The starting design is a nanobody, modelled against the DUF2384 domain-containing protein from Massilia forsythiae; the target sequence used may be only one domain of that protein. Structures and outcomes alike are computed here, not measured, so whether any of these designs binds in reality is unknown.

Target sequence: MKAFAADLGIPQDRFFRMFGIAQATVTRKALKQQAMSVDESAKIVGMAKLVGQVETMLEQSGDPELMRDFDAPKWLARWIEEPSPALGDKRPAEYMDTIEGQEMVSRLLSMMQTGAYA

Starting nanobody sequence: QVQLVESGGGLVQAGGSLRLSCAASGYVQFVDEMGWYRQAPGKERELVAGIILRTGSAYYADSVKGRFTISRDNAKNTVYLQMNSLKPEDTAVYYCAAKIDGRSEFDYWGQGTQVTVSS

Modelled complex:
Amino acid sequence: MKAFAADLGIPQDRFFRMFGIAQATVTRKALKQQAMSVDESAKIVGMAKLVGQVETMLEQSGDPELMRDFDAPKWLARWIEEPSPALGDKRPAEYMDTIEGQEMVSRLLSMMQTGAYA
Amino acid sequence: QVQLVESGGGLVQAGGSLRLSCAASGYVQFVDEMGWYRQAPGKERELVAGIILRTGSAYYADSVKGRFTISRDNAKNTVYLQMNSLKPEDTAVYYCAAKIDGRSEFDYWGQGTQVTVSS
Repeated sequence: MKAFAADLGIPQDRFFRMFGIAQATVTRKALKQQAMSVDESAKIVGMAKLVGQVETMLEQSGDPELMRDFDAPKWLARWIEEPSPALGDKRPAEYMDTIEGQEMVSRLLSMMQTGAYA
Repeated sequence: QVQLVESGGGLVQAGGSLRLSCAASGYVQFVDEMGWYRQAPGKERELVAGIILRTGSAYYADSVKGRFTISRDNAKNTVYLQMNSLKPEDTAVYYCAAKIDGRSEFDYWGQGTQVTVSS
């Protein structure tokens, strides 16, 4: 999980806060060599799925110049922190602490492919 | 595919003004920076102005500072170049350019619009 946060370019503490996982919990589990819960893991997997969604959008463009050296994890990390008019100027990152919120963020990302939202 | 369409070029007398527009379409969500370049006959293409779309932060070539202003309308995926106090040496084909997030160079280019400044 540490390597995935680094791939996104997000500090570890901010990464876990996005999913509603307290820093004290992360620290305690690391010290005791405890695994993340099923629920915690599912939220982190949800972020990986969003990165995959961005990669699919790039592939579907059919544009080699767009795909060349594009860093999908880092693009997503920046995008989720920017206020969105479709979310009433809230950031997509604010919805990542629930599976339902992640599904909404995925739908928002899909709508950008059609040009419906900025 | 990212497509760029310039408009607003033309003939103007020295001291006059023009406003160029560049509308972006396609996969514009992956563009983080747009700008204007120009090329006079026999010269290399040179940067005129650029803007970071996320922040609105703009930058300019020294030759146009104080005379040209770049701005954006993210809702329309459009950037503008307001050109004031035009000089004959501003005569060139003006190209809109777009940079994909994380790149060091501009990746997409418009076809260009002619600006001619008569003395």

Residues are numbered sequentially along each chain as shown, not by an antibody scheme. The nanobody sits on a largely helical face of the target, using all three of its binding loops (CDR1, CDR2 and CDR3). From CDR1, Phe30 packs into a greasy pocket of target residues Val54, Met57, Leu58, Leu66, Phe70 and Trp75. Beside it, Tyr27 rests on target Ser61 and Leu66, and Gln29 lies against target Trp75 and Met112. From CDR2, Arg54 pairs with target Glu82 but is also close to target Arg78, which has the same charge. CDR3 supplies Ile100, Asp101, Arg103, Asp107 and Tyr108, a mixture of greasy, charged and polar contacts. Each variant below is compared with the parent, meaning the best design so far.

### Ile100 to Trp with Asp107 to His

Both replacements are in CDR3. In the parent, Ile100 packs on target Leu66 and Phe70, while Asp107 forms a salt bridge with target Arg68, despite lying near the like-charged Glu65. With Trp100 and His107 together, predicted binding is weaker, and the parent stays. The model gives no reliable placement for the variant, so its new contacts cannot be read. One possible reason is that Trp is much bulkier than Ile, but the two replacements cannot be separated.

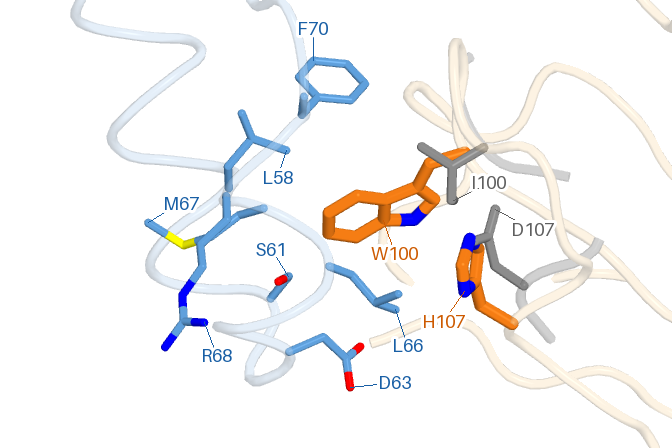
Ile100 to Trp and Asp107 to His near target Leu66, Arg68 and Phe70, with the old side chains in gray, the new ones in orange and the target's residues in blue. In every panel, a dashed line is a polar contact in that particular model; only those that persist from model to model count as bonds in the text.

### Gly26 to Ile with Asp101 to Phe

Gly26, in CDR1, has no steady contact with the target. Asp101, in CDR3, packs on target Trp75 and forms a salt bridge with target Arg78. Once both are replaced, predicted binding is much stronger, and this variant becomes the parent. Ile26 still has no steady contact, whereas Phe101 packs on target Phe70, Lys74, Trp75 and Arg78. The binder's Asp32 now forms a salt bridge with Arg78. A broad aromatic ring probably suits this patch better than a small acid, though the paired change does not prove it.

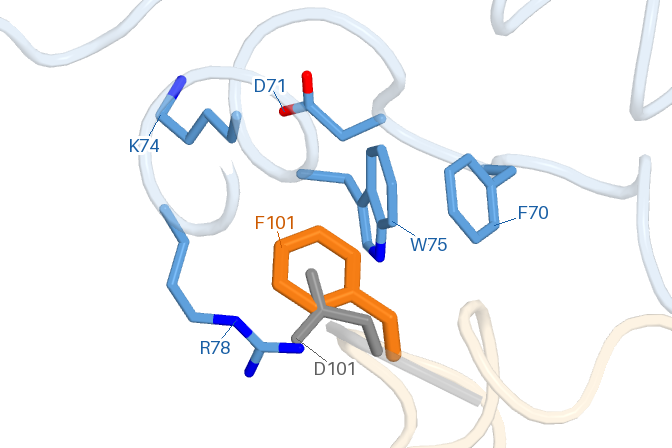
Asp101 to Phe beside target Phe70, Lys74, Trp75 and Arg78.

### Gln29 to Val with Phe101 to Asp

This variant restores the starting Asp101 and also changes Gln29 in CDR1, whose backbone hydrogen-bonds to target Trp75 and whose side chain packs on Trp75 and Met112. The result is much weaker predicted binding, so the parent is kept. Val29 still packs on Trp75 and Met112, but the backbone hydrogen bond is gone. Asp101 regains its salt bridge with Arg78, while Asp32 loses its own. The likely cost is the lost aromatic surface at 101, with an unknown share from Val29.

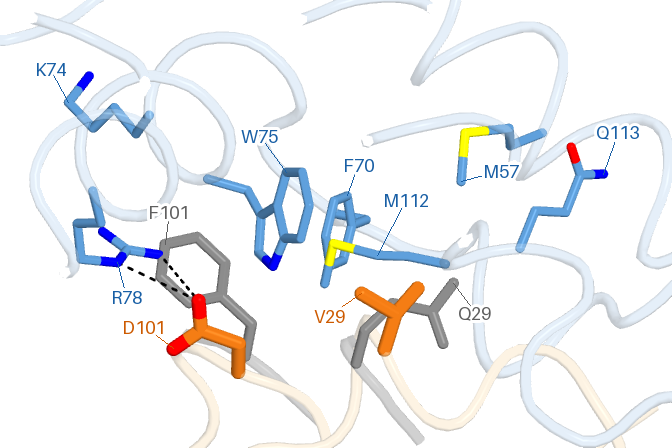
Gln29 to Val and Phe101 to Asp near target Phe70, Trp75, Arg78 and Met112.

### Phe101 to Tyr

Here a single hydroxyl group is added to the ring that packs on target Phe70, Lys74, Trp75 and Arg78. Predicted binding is about the same, and the parent is retained. Tyr101 keeps all four packing contacts, and its side chain adds hydrogen bonds to the backbone of Lys74 and Trp75. The contacts do not explain why these extra bonds bring no gain; the shared aromatic ring may be what counts.

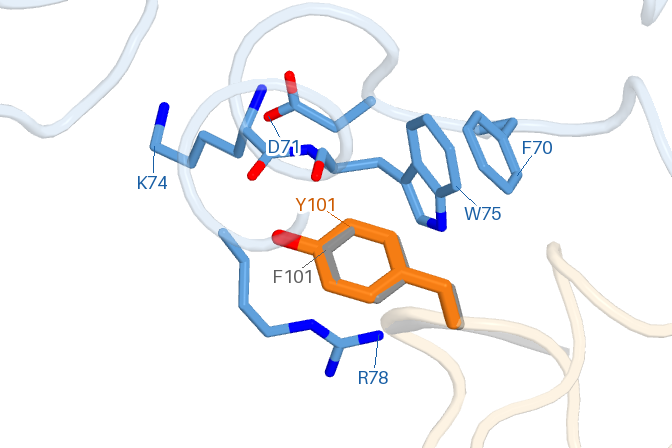
Phe101 to Tyr beside target Phe70, Lys74, Trp75 and Arg78.

### Phe101 to Asp with Arg103 to Ser

Phe101 is again exchanged for Asp, this time alongside Arg103 in CDR3. The Arg103 side chain hydrogen-bonds to the backbone of target Glu65 and Arg68, forms a salt bridge with Glu65, and packs on Arg68 despite their like charges. Predicted binding is much weaker, and the parent does not change. No dependable arrangement emerges for this variant, so its contacts stay unknown. Two large side chains give way to small ones, which may leave the loop poorly anchored.

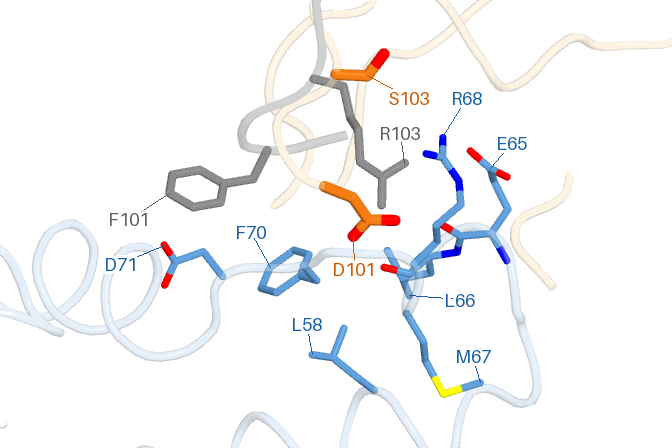
Phe101 to Asp and Arg103 to Ser, laid onto the earlier design's pose, near target Glu65, Arg68 and Phe70.

### Asp32 to His

Asp32, in CDR1, forms a salt bridge with target Arg78 in the parent. Replacing it with His makes predicted binding much weaker, and the parent carries on unchanged. The variant's position on the target is too uncertain to list new contacts. Charge offers a plausible reason: His has no negative charge with which to balance Arg78.

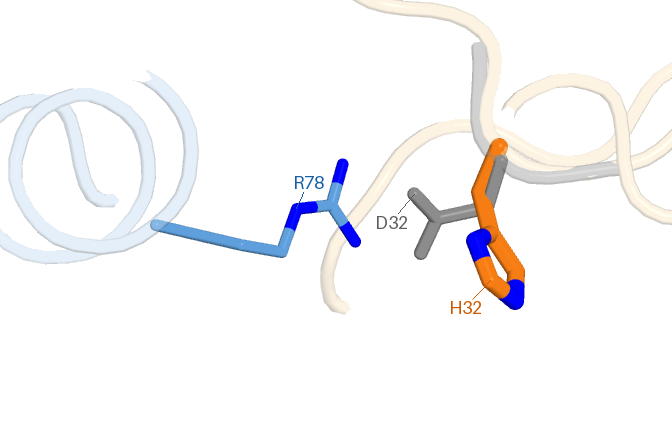
Asp32 to His, laid onto the earlier design's pose, facing target Arg78.

### Gln29 to Met with Arg54 to His

Gln29 contributes a backbone hydrogen bond to target Trp75 and packs on Trp75 and Met112. Arg54, in CDR2, packs on target Arg78 and Glu82, with its charge matching that of Arg78. Predicted binding is stronger with the two replacements, and the variant becomes the new parent. Met29 keeps the backbone bond and both packing contacts, and adds Met57. His54 hydrogen-bonds to Arg78 and packs on it. Greasier contact at 29 and less charge repulsion at 54 could both help, but their shares are not separated.

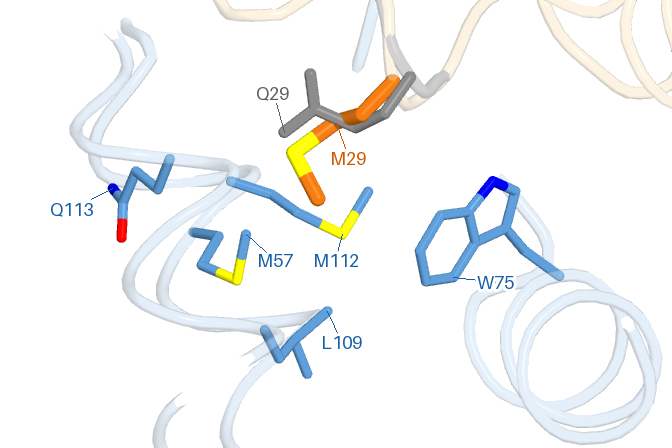
Gln29 to Met against target Met57, Trp75 and Met112.

### Ile26 to Gly

This replacement returns position 26 to its starting residue. In the current parent, Ile26 packs on target Gln113. With Gly26, predicted binding is stronger, and the variant is carried forward as the parent. Gly26 itself makes only marginal contact with target Ala116, but the neighboring Tyr27 now packs on Ala116 and Tyr117 and hydrogen-bonds to Tyr117. Some polar contacts made by Gln1, Val2 and Tyr108 disappear. Removing a bulky side chain may give Tyr27 more room.

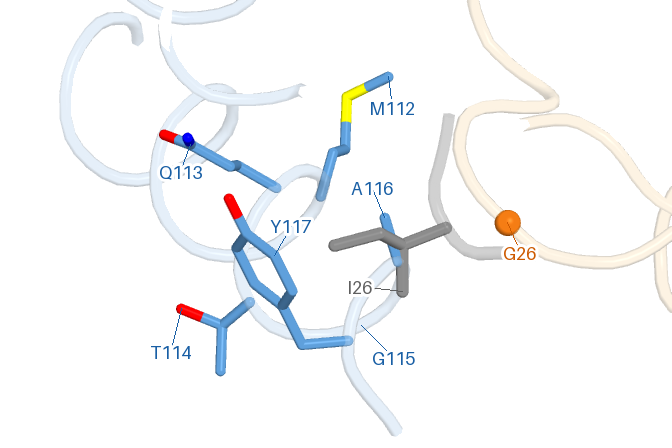
Ile26 to Gly near target Gln113, Ala116 and Tyr117.

### His54 to Arg with Phe101 to Asp

Both positions go back to their starting residues. His54 hydrogen-bonds to and packs on target Arg78, and Phe101 packs on target Phe70, Lys74, Trp75 and Arg78. Predicted binding is weaker, so the parent holds its place. Arg54 again pairs with Glu82 but sits near the like-charged Arg78, and Asp101 again pairs with Arg78. Asp32 loses its salt bridge, and Tyr27 its contacts with Tyr117. The new salt bridges seem not to make up for the lost aromatic packing, though the pair obscures each share.

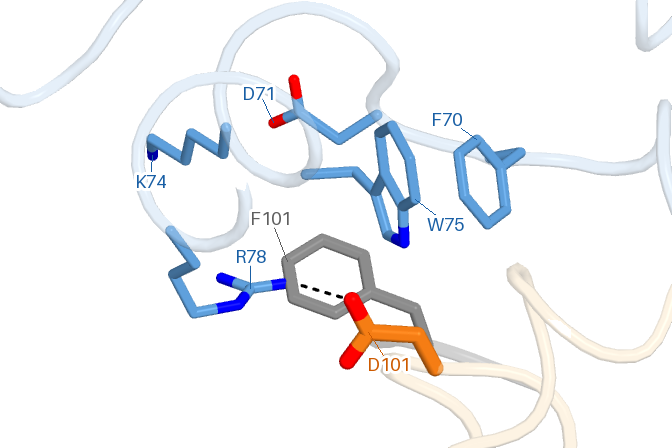
Phe101 to Asp beside target Phe70, Lys74, Trp75 and Arg78.

### Phe101 to Asp with Arg103 to Ser, in the newer parent

This pair is tried again in the improved background. Phe101 still packs on target Phe70, Lys74, Trp75 and Arg78, and the Arg103 side chain hydrogen-bonds to the backbone of Glu65 and Arg68. Predicted binding comes out much weaker once more, leaving the parent as it was. Asp101 contacts only Trp75 and Arg78, Ser103 has no steady contact, and Tyr27 loses several of its own. Ser is probably too short to replace Arg's reach, but the effect of 103 is not isolated here.

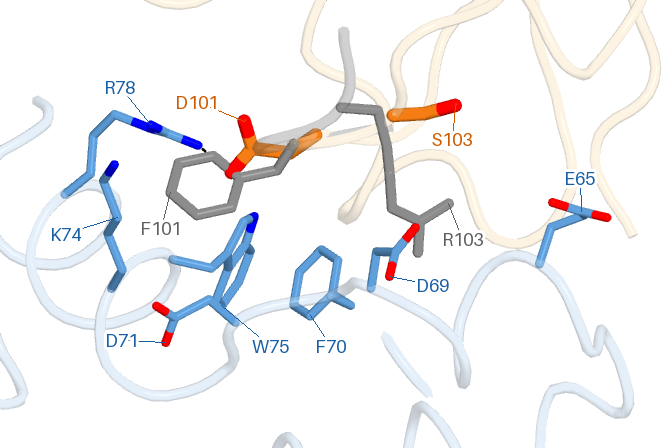
Phe101 to Asp and Arg103 to Ser near target Glu65, Phe70, Trp75 and Arg78.

### Phe30 to Met

Phe30 fills the pocket formed by target Val54, Met57, Leu58, Leu66, Phe70 and Trp75. Met is also greasy, but it has no ring. Predicted binding is much weaker with it, and the parent remains. Met30 touches only Leu58, Phe70 and Trp75, while Tyr27 loses contacts with Ala116 and Tyr117. The pocket probably favors a broad aromatic ring over a slim, flexible chain.

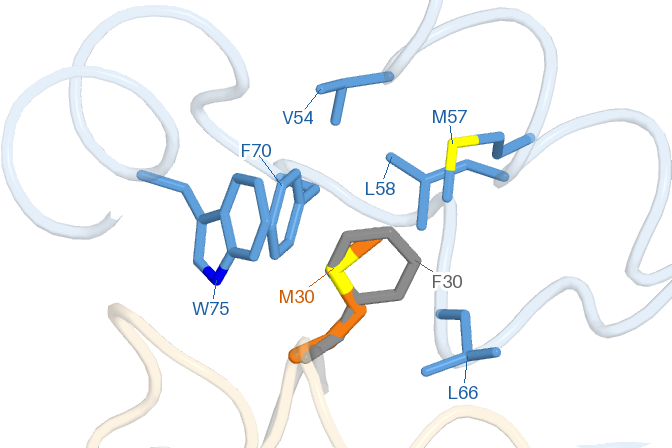
Phe30 to Met in the pocket of target Val54, Met57, Leu58, Leu66, Phe70 and Trp75.

### Tyr27 to Asn with Arg103 to Lys

Tyr27 packs on target Ser61, Leu66, Gln113, Ala116 and Tyr117, and hydrogen-bonds to Tyr117. Arg103 hydrogen-bonds through its side chain to the backbone of Glu65 and Arg68. Predicted binding is much weaker for the pair, and the parent is not replaced. Asn27 packs only on Leu66, and Lys103 keeps only the bond to Arg68's backbone. Asn offers far less surface than Tyr, which may account for part of the loss; the share due to Lys103 is unknown.

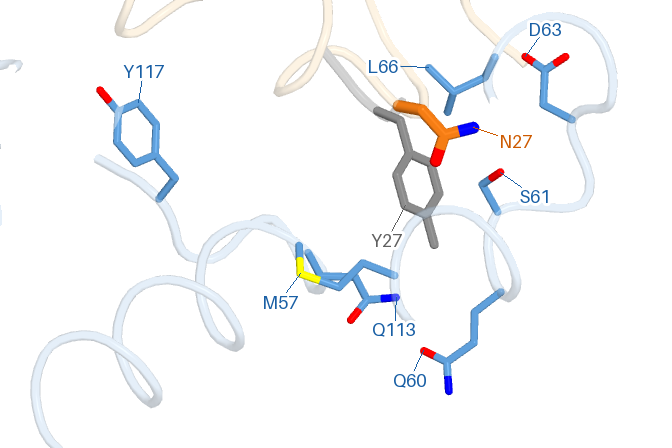
Tyr27 to Asn near target Ser61, Leu66, Gln113 and Tyr117.

### Tyr108 to Ala

Tyr108, in CDR3, hydrogen-bonds to target Asp63 and packs on it. Cutting this side chain back to Ala gives weaker predicted binding, and the parent stands. Ala108 has no steady contact, and Ile100 no longer packs on Glu65. The likely reason is simple: a methyl group provides neither a hydrogen bond nor an aromatic surface.

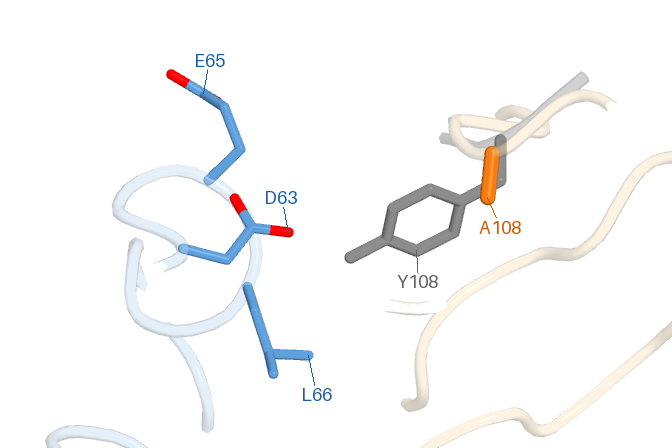
Tyr108 to Ala near target Asp63, Glu65 and Leu66.

### Arg103 to Ser

Now the replacement at 103 is made alone. Arg103 is close to the like-charged target Arg68, yet its side chain hydrogen-bonds to the backbone of both Glu65 and Arg68. Without it, predicted binding is much weaker, and the parent is kept. Ser103 makes no steady contact. Tyr27 shifts toward Met57, losing Leu66 and its bond to Tyr117, and Phe30 loses Leu66. Ser can form hydrogen bonds, but it is probably too short to do so here.

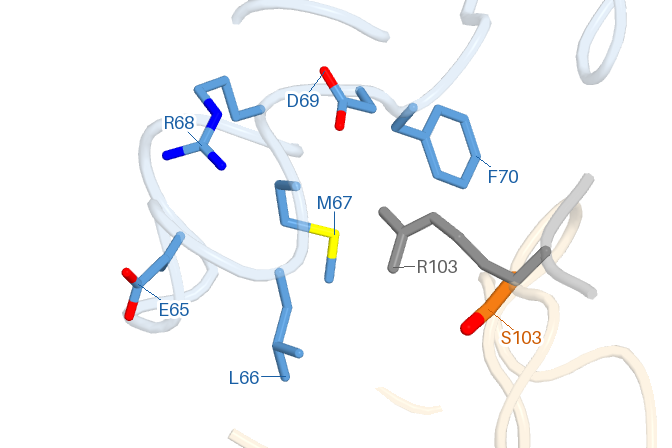
Arg103 to Ser near target Glu65, Leu66, Arg68 and Phe70.

### Tyr108 to Trp

This variant keeps an aromatic side chain at 108 but makes it larger. The parent's Tyr108 both hydrogen-bonds to and packs on target Asp63. Predicted binding is much weaker, and the parent goes forward unaltered. Trp108 packs on Leu66 instead, with no contact to Asp63. Aromatic character alone seems not to be enough; the bulkier ring system may fit poorly beside Asp63.

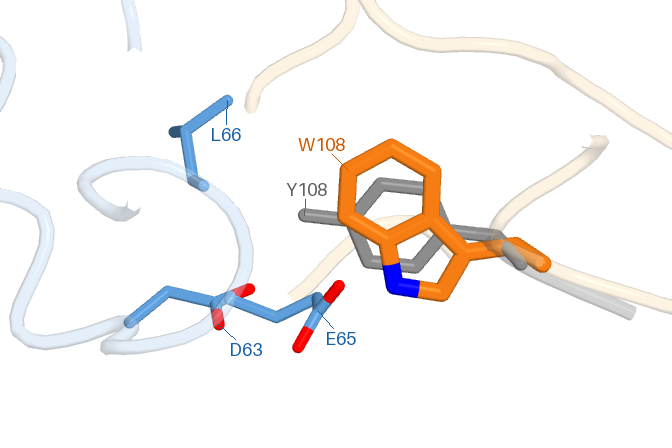
Tyr108 to Trp near target Asp63, Glu65 and Leu66.

### Phe30 to His with Arg103 to Gln

Phe30 occupies the greasy pocket around target Leu58, Phe70 and Trp75, and Arg103 holds the backbone of target Glu65 and Arg68. Changing both leaves predicted binding much weaker, and the parent persists. The predicted pose is too unsure to show what His30 and Gln103 touch. His is more polar than Phe, a probable handicap in such a pocket, but Gln103 may contribute as well.

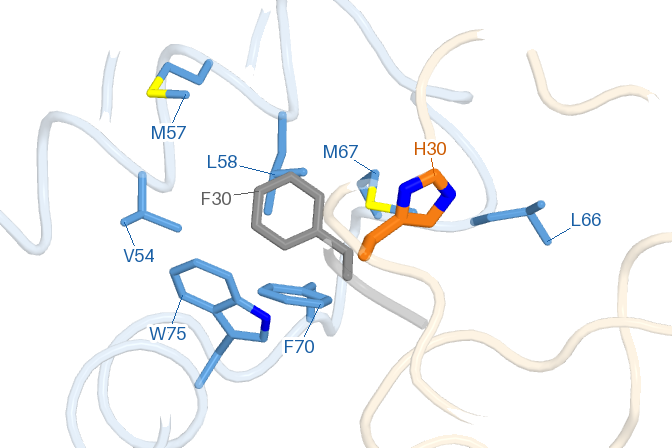
Phe30 to His in the pocket of target Val54, Met57, Leu58, Leu66, Phe70 and Trp75.

### Ile100 to His with Tyr108 to Arg

Ile100 packs on target Glu65, Leu66 and Phe70; Tyr108 hydrogen-bonds to and packs on target Asp63. Together, the replacements make predicted binding much weaker, so the parent is unchanged. His100 retains only Leu66. Arg108 does form a salt bridge with Asp63, but Tyr27 loses Leu66, Ala116 and its bond to Tyr117. The new charge pair evidently does not offset the other losses in the model, and polar His may suit the greasy spot at 100 poorly.

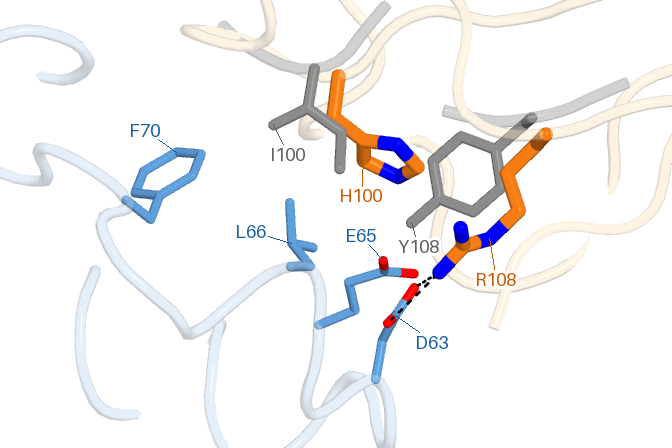
Ile100 to His and Tyr108 to Arg near target Asp63, Glu65, Leu66 and Phe70.

### Arg103 to Asp

This single replacement reverses the charge at 103, where the Arg side chain hydrogen-bonds to the backbone of target Glu65 and Arg68. Predicted binding is much weaker, and the parent stays in place. Asp103 makes neither bond and lies close to Glu65, another acid. Repulsion between the two negative charges, along with the shorter side chain, is a reasonable explanation.

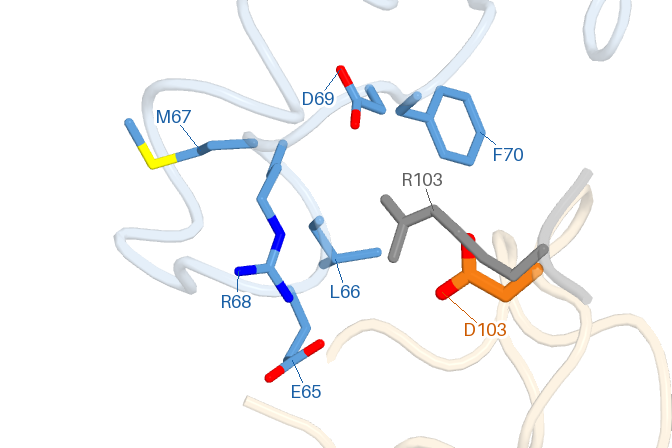
Arg103 to Asp near target Glu65, Leu66, Arg68 and Phe70.

### Tyr27 to Gln with Arg103 to Ala

Tyr27 spans target Ser61, Leu66, Gln113, Ala116 and Tyr117, and Arg103 bonds to the backbone of Glu65 and Arg68. With both replaced, predicted binding is much weaker, and the parent is again retained. Gln27 packs only on Ser61, and Ala103 has no steady contact. Phe30, Ile100 and Tyr108 each lose a contact too. Loss of Tyr's aromatic surface and Arg's polar reach may both matter, but the pair does not divide the effect.

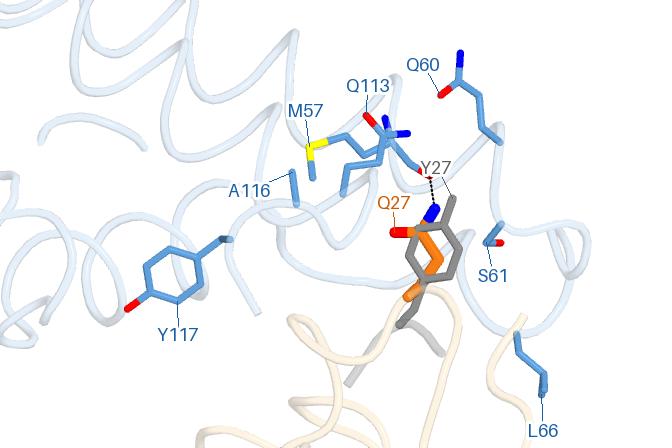
Tyr27 to Gln near target Ser61, Leu66, Gln113, Ala116 and Tyr117.

### The best design and what this target wants

The best design is the parent that emerged from Ile26 to Gly. It differs from the start by Gln29 to Met, Arg54 to His and Asp101 to Phe, and its predicted binding is much stronger than the starting design's.

Final nanobody sequence: QVQLVESGGGLVQAGGSLRLSCAASGYVMFVDEMGWYRQAPGKERELVAGIILHTGSAYYADSVKGRFTISRDNAKNTVYLQMNSLKPEDTAVYYCAAKIFGRSEFDYWGQGTQVTVSS

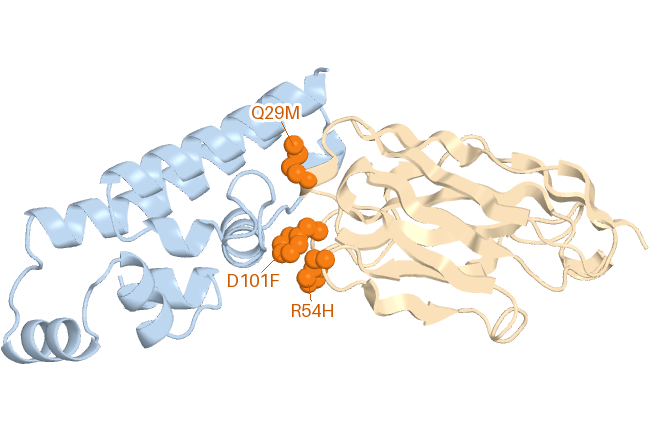
The whole final complex, with the target in pale blue, the binder in pale orange and the side chains at 29, 54 and 101 that differ from the start as orange spheres.

The predictions favor a binder with an aromatic core and well-placed polar contacts around it. Position 30 wants Phe for the pocket around target Leu58, Phe70 and Trp75; Met alone is much weaker. Position 101 favors a flat aromatic, Phe or Tyr, against target Trp75 and its neighbors. Asp there accompanies weaker predictions every time it returns, though always with another replacement.

Position 103 wants Arg, whose side chain reaches the backbone of target Glu65 and Arg68. Ser and Asp each fail to replace it when tried alone, and Lys, Gln and Ala fare no better in pairs. Position 32 wants an acid to pair with target Arg78, and position 108 wants Tyr beside target Asp63, since both Ala and Trp weaken the prediction on their own.

Other lessons are less certain. Tyr27 appears valuable for its wide contact, but its replacements were tested only with changes at 103. Ile100 and Asp107 also look worth keeping, on evidence from pairs alone. Met29 and His54 arrived together, so their credit is shared. Gly26 is predicted to be better than Ile26 once they are in place.

What to avoid, then, is shrinking or adding polarity to the aromatic core, placing an acid near target Glu65, and trusting a new salt bridge or hydrogen bond to make up for lost packing.